A minibinder against a pyridoxamine 5'-phosphate oxidase family protein

The surface that the binder covered was a short helix, two nearby strands and the loops around them, on a pyridoxamine 5'-phosphate oxidase family protein from Microbacteriaceae. The binder had 65 residues. All structures and effects on binding were computed, and none was measured.

Target sequence: MATSPITRLTDDQCWALLERERFGRLATNALGVMDITPINYLAWDRTILLRTAPGSKLLELTVNPDVAFEIDGREPGFAWSVVLKGKARMITSPVEIAEAERAGLRNQLNTEKPIWVRIEPTQVSGRHFVLTEQPTTPPPPPPSAAYADAPGPRTYTI

Starting binder: DDEEIKEVYALLKYFSKEELVIIAYYRAKNKGFSYDERRSIYNELSSLTDKDDFVKALAKVWDKI

The target's helix presented Leu58, Leu59, Thr62 and Val63, and its strands presented Arg89, Met90 and Ile115. Its loops added Leu31, Pro54, Asn64, Pro65, Thr92 and Ser93. The binder met this surface mainly with its first two helices and the loop between them. Each step made one or more swaps in the running best, initially the starting binder, and was compared with it.

Step 1. R27Y replaced an arginine in the binder's second helix that hydrogen-bonded to the backbone of target Thr62 and lay against Val63 and Pro65. The swap was predicted to be severely damaging. The variant had no reliable placement on the target, and it was dropped. A rigid ring probably could not reach the backbone as the long, flexible arginine had.

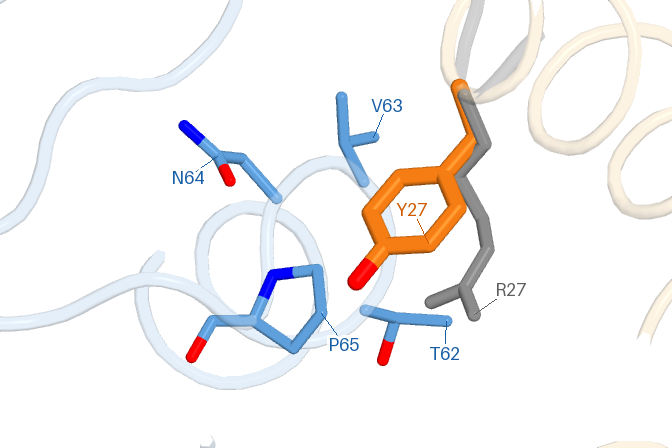
R27Y is overlaid on the earlier pose near target Thr62, Val63, Asn64 and Pro65, with the old side chain in gray, the new one in orange and target residues in blue. These views use one predicted model apiece and draw its polar contacts as dashes; a bond that most other predictions lack is treated as absent in the text.

Step 2. R27E put an acid in place of the same arginine, with its bond to target Thr62. The result was a large predicted loss, again without a trustworthy binding pose. Glutamate is shorter and, when charged, cannot donate a hydrogen bond, so it would probably be a poor partner for a backbone carbonyl. Arg27 stayed.

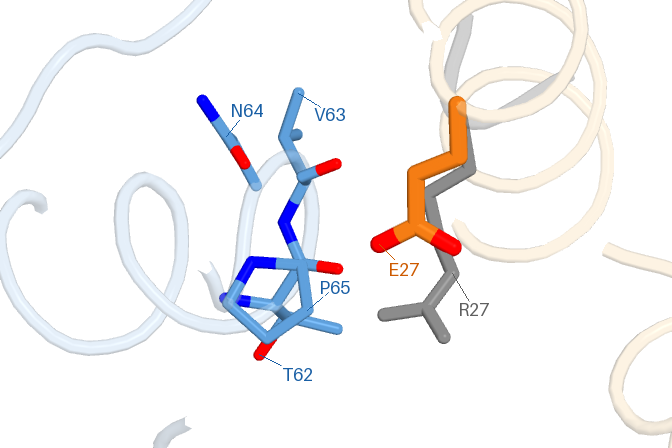
R27E is overlaid on the earlier pose beside target Thr62, Val63, Asn64 and Pro65.

Step 3. I23G removed a side chain in the binder's second helix that rested on target Leu59, Thr62 and Val63. This was predicted to be highly damaging, and Ile23 was kept. No convincing complex emerged. Glycine offers no side chain to cover nonpolar surface and also tends to destabilize helices, and either effect could have been responsible.

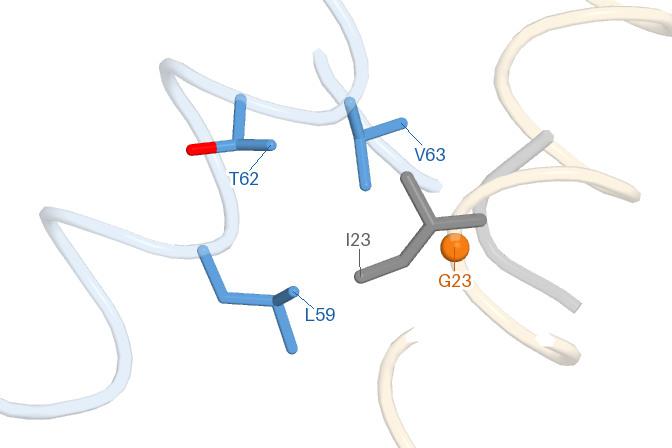
I23G is shown with target Leu59, Thr62 and Val63.

Step 4. E3F changed a glutamate early in the binder's first helix that only grazed target Arg89. The swap was predicted to be tolerated, with no real change, and was not adopted. The new ring did lie against Arg89, as aromatic rings often do with arginine, but this contact at the rim apparently added little.

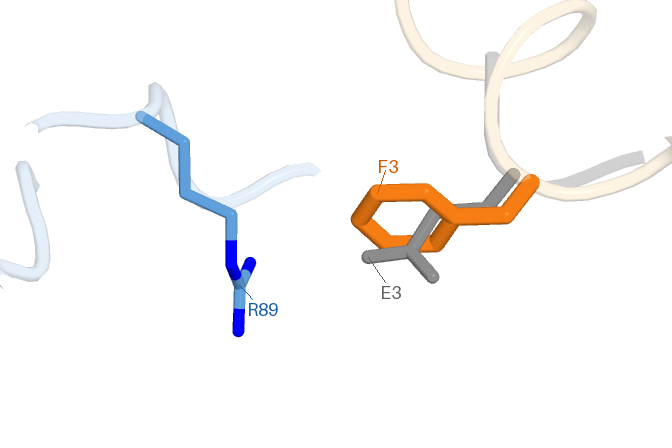
E3F is shown next to target Arg89.

Step 5. L11F enlarged a leucine in the binder's first helix that touched target Thr62 and Met90. A predicted loss followed, so Leu11 remained. Phenylalanine kept both partners, but contacts changed around it. Binder Glu19 and Tyr26 picked up target Leu59 and Val63, respectively, while binder Ile23 lost Val63 and Arg27 lost Pro65. Binder Lys31 also left the like charge of target Lys87. The bulkier ring may have disturbed the seating of the second helix.

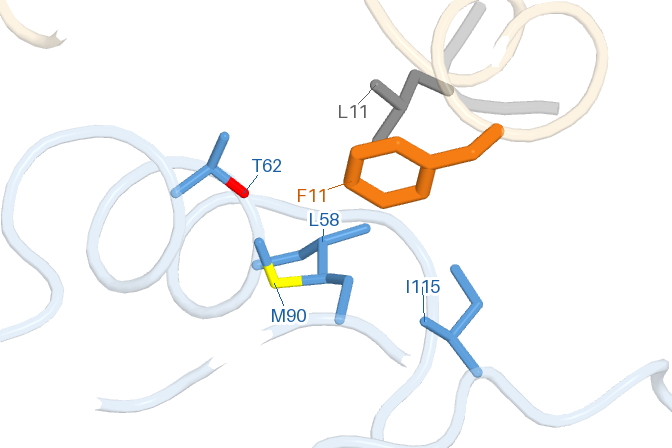
L11F is shown with target Leu58, Thr62, Met90 and Ile115, with the old binder overlaid on the new pose.

Step 6. Y14K exchanged a tyrosine in the binder's first helix that covered target Pro54, Leu58, Met90 and Ile115. It was predicted to be damaging and was discarded. Lysine still reached Pro54 and Ile115 and bonded to the backbone of target Lys113, but it gave up Leu58 and Met90, and the binder shifted. Binder Glu4 and Glu7 found the target loop from Thr92 to Pro94, while binder Ala10, Phe15 and Ile23 each lost a contact. A thin, charged chain was probably a poor cover for this broad nonpolar patch.

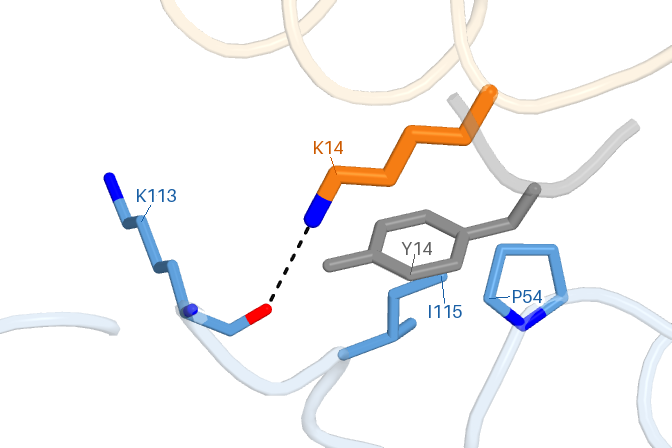
Y14K is shown with target Pro54, Lys113 and Ile115, with the old binder overlaid on the new pose.

Step 7. E3Y returned to the binder glutamate that brushed target Arg89. The predicted effect was neutral, and Glu3 was retained. Tyrosine lay against Arg89 and hydrogen-bonded both to it and to the backbone of target Met90, while binder Ala10 lost touch with target Thr92. Together with step 4, this suggested that extra contacts at this exposed position were worth little, perhaps because water already satisfied the polar groups there.

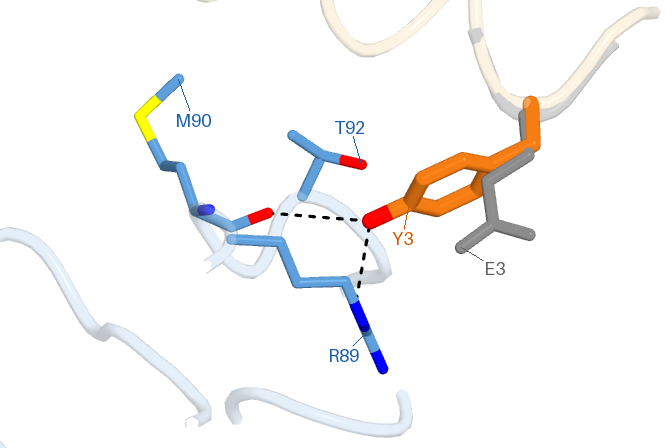
E3Y is shown with target Arg89, Met90 and Thr92.

Step 8. K6R altered a lysine in the binder's first helix that had only fleeting contact with target Thr92. The swap was predicted to be advantageous, and the variant became the running best. Arginine settled against target Thr92 and Ser93. Since the charge was unchanged, the benefit probably came from the longer reach and the flat guanidinium group, which suits a loop bearing hydroxyl groups.

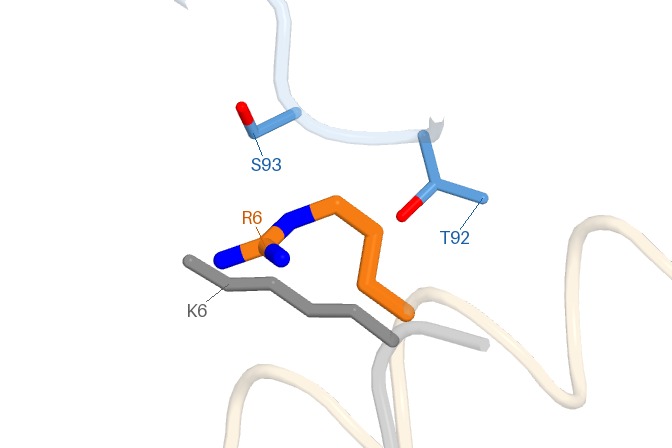
K6R is shown beside target Thr92 and Ser93.

Step 9. N30I replaced an asparagine in the binder's second helix that was hydrogen-bonded to the backbone of target Val63. This was predicted to be tolerated but brought no improvement, so it was not carried forward. Isoleucine touched target Leu31, Val63 and Asn64, while binder Arg6 lost Thr92 and Arg27 lost Val63. The added packing seemed roughly to balance the lost bond and contacts.

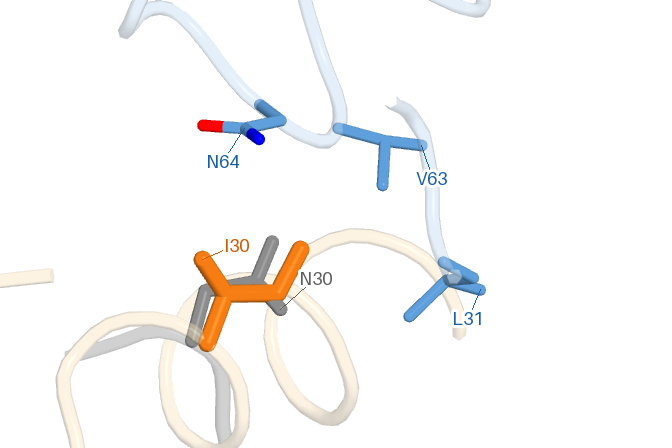
N30I is shown with target Leu31, Val63 and Asn64.

Step 10. F15E changed the phenylalanine in the loop after the binder's first helix, which sat on target Leu58, Leu59 and Thr62. The predicted loss was large, and the swap was rejected. The variant could not be placed on the target with confidence. It lacked the ring and would have brought a charge up against two leucines, both likely costs.

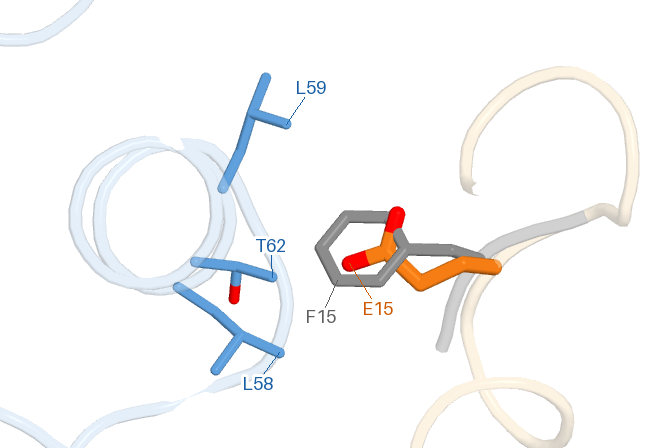
F15E is overlaid on the earlier pose near target Leu58, Leu59 and Thr62.

Step 11. R27E was applied to the running best that now carried Arg6. Here binder Arg27 bonded to the backbone of target Thr62 and touched Thr62 and Val63. As in step 2, the swap was predicted to be severely damaging, and it left no dependable pose. The improvement in the first helix apparently could not make up for losing Arg27, which stayed.

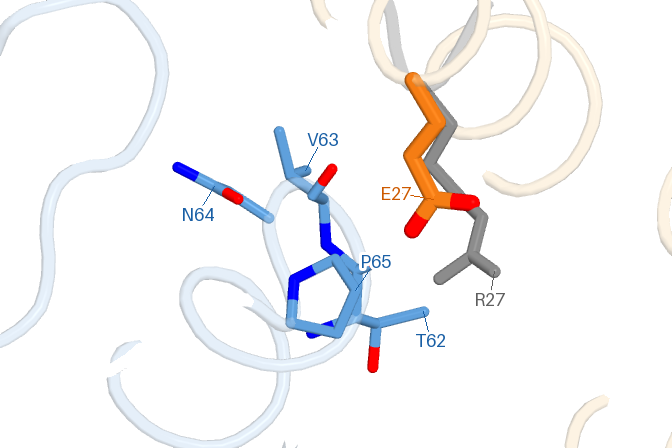
R27E is overlaid on the preceding pose with target Thr62, Val63, Asn64 and Pro65.

Step 12. E7L substituted leucine for a glutamate in the binder's first helix that skimmed target Met90 and Thr92. This gave a predicted gain and a new running best. Leucine rested on both target residues, although binder Leu11 lost its own contact with Met90. A nonpolar side chain probably suited the methionine and the threonine's methyl group better than a carboxylate did.

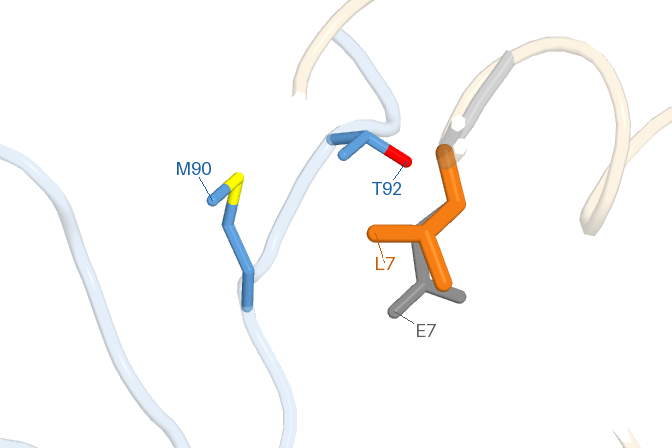
E7L is shown against target Met90 and Thr92.

Step 13. F15S put a small polar residue in place of the binder ring that covered target Leu58, Leu59 and Thr62. A large loss was predicted, with no credible pose, and Phe15 was kept. Because serine is uncharged, the loss in step 10 was unlikely to be due to charge alone. The missing nonpolar ring was the common factor.

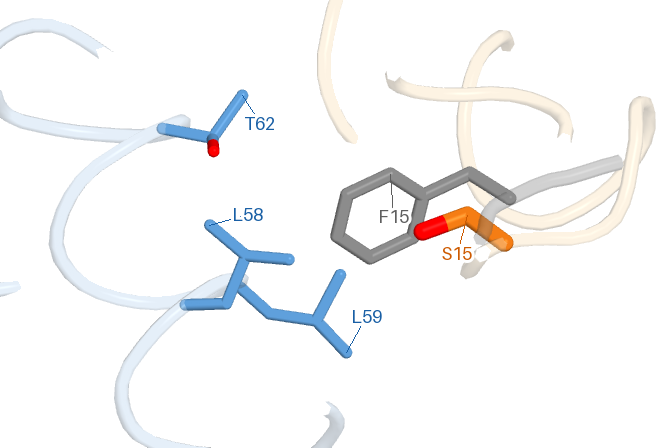
F15S is shown with target Leu58, Leu59 and Thr62.

Step 14. A10F, E18K, Y26H and K64E were made together. Binder Ala10, in the first helix, made only glancing contact with target Met90 and Thr92, and binder Tyr26, in the second, touched target Leu31. Binder Glu18 in the second helix and Lys64 in the fourth had no lasting contact with the target. The set was predicted to be advantageous, and all four swaps entered the running best. Phe10 covered target Met90, Thr92 and Ile115, His26 kept Leu31, and the two charge reversals remained off the interface. Binder Asn30 regained its bond to the Val63 backbone, which had been absent from the preceding model. Binder Leu7 and Tyr14 lost Met90, and Arg27 lost Pro65. Filling space over the target's strands with Phe10 was a plausible cause, but no swap was tested alone, so none could be credited.

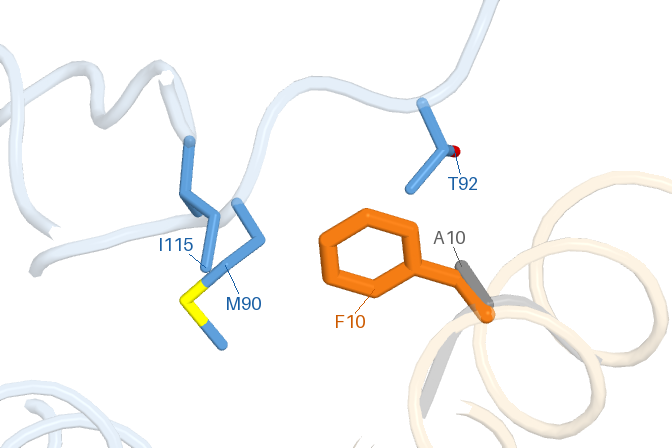
A10F is shown with target Met90, Thr92 and Ile115.

Step 15. N30I again removed the binder asparagine that bonded to the backbone of target Val63, this time in the newer running best. The prediction was essentially unchanged, and Asn30 stayed. Isoleucine lay against target Val63 and Asn64. As in step 9, nonpolar packing appeared able to stand in for the hydrogen bond without bettering it.

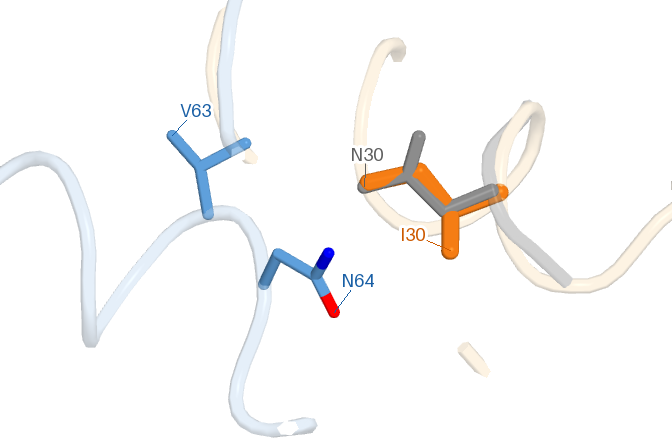
N30I is shown beside target Val63 and Asn64.

Step 16. D53E lengthened an aspartate in the binder's fourth helix that had no persistent contact with the target. It was predicted to be tolerated, with no appreciable effect, and was not taken up. Glutamate made no lasting contact either, so a swap that kept the charge probably had little to influence.

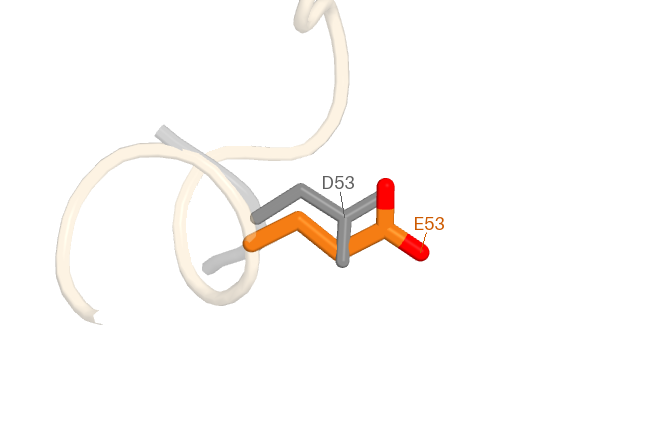
D53E is shown with no target residue near enough to be drawn.

Step 17. F15Q placed glutamine at the binder position whose ring rested on target Leu58, Leu59 and Thr62. The swap was predicted to be highly damaging and was discarded. Glutamine only brushed Leu59, and binder Asn30 lost its bond to the backbone of target Val63. Acidic, small and longer neutral polar residues had all fared badly here, which suggested that this patch needed a large nonpolar partner.

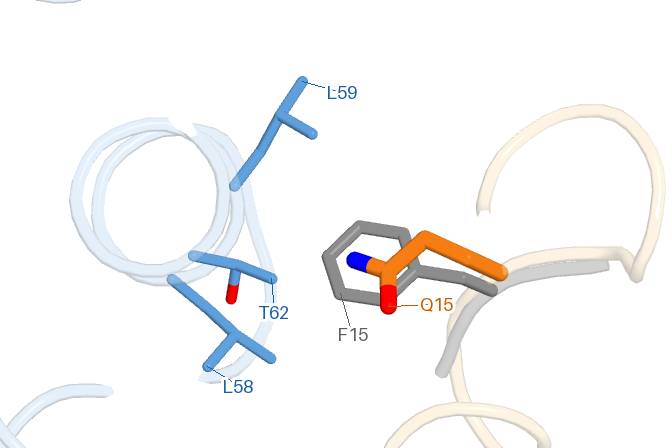
F15Q is shown with target Leu58, Leu59 and Thr62.

The best design overall came from step 14 and carried K6R, E7L, A10F, E18K, Y26H and K64E. It showed a large predicted gain over the starting binder, and its interface was modelled with confidence.

Final binder: DDEEIRLVYFLLKYFSKKELVIIAYHRAKNKGFSYDERRSIYNELSSLTDKDDFVKALAKVWDEI

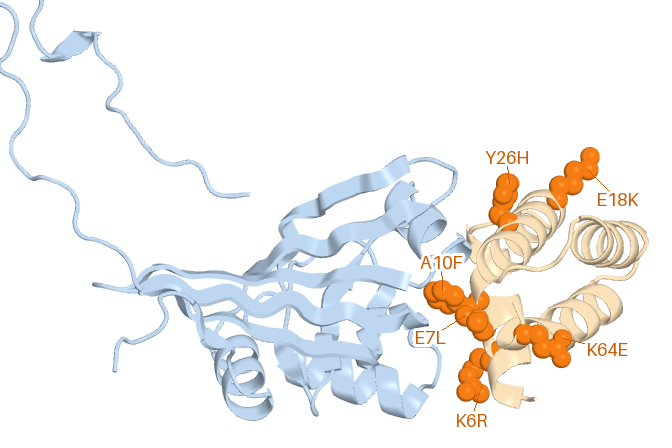
The whole final complex is shown with the target in pale blue, the binder in pale orange and the side chains that differ from the start as orange spheres.

The predictions favored a binder that covered the target's helix with nonpolar side chains. Binder Phe15 lay on target Leu58, Leu59 and Thr62, and binder Ile23 on Leu59, Thr62 and Val63. Binder Leu11, preferred to the larger phenylalanine, also met Thr62, as did the untested Trp62 of the binder's fourth helix. Near the end of the target's helix, the predictions favored a long hydrogen-bond donor, binder Arg27, directed at the Thr62 backbone.

Toward the target's strands, they favored a broad ring at binder position 14, where tyrosine covered target Pro54, Leu58 and Ile115. Leucine was preferred to glutamate at binder position 7, although it was no longer among the main contacts once Phe10 had arrived over target Met90 and Thr92 as part of a group of swaps. Arginine was preferred at binder position 6, and in the final model it hydrogen-bonded to target Thr92 and touched Ser93.

Binder positions 3, 30 and 53 accepted the alternatives tried without predicted benefit. The predictions argued most strongly against polar residues at binder position 15, glycine at 23 and tyrosine or glutamate at 27, and also against lysine at 14 and phenylalanine at 11.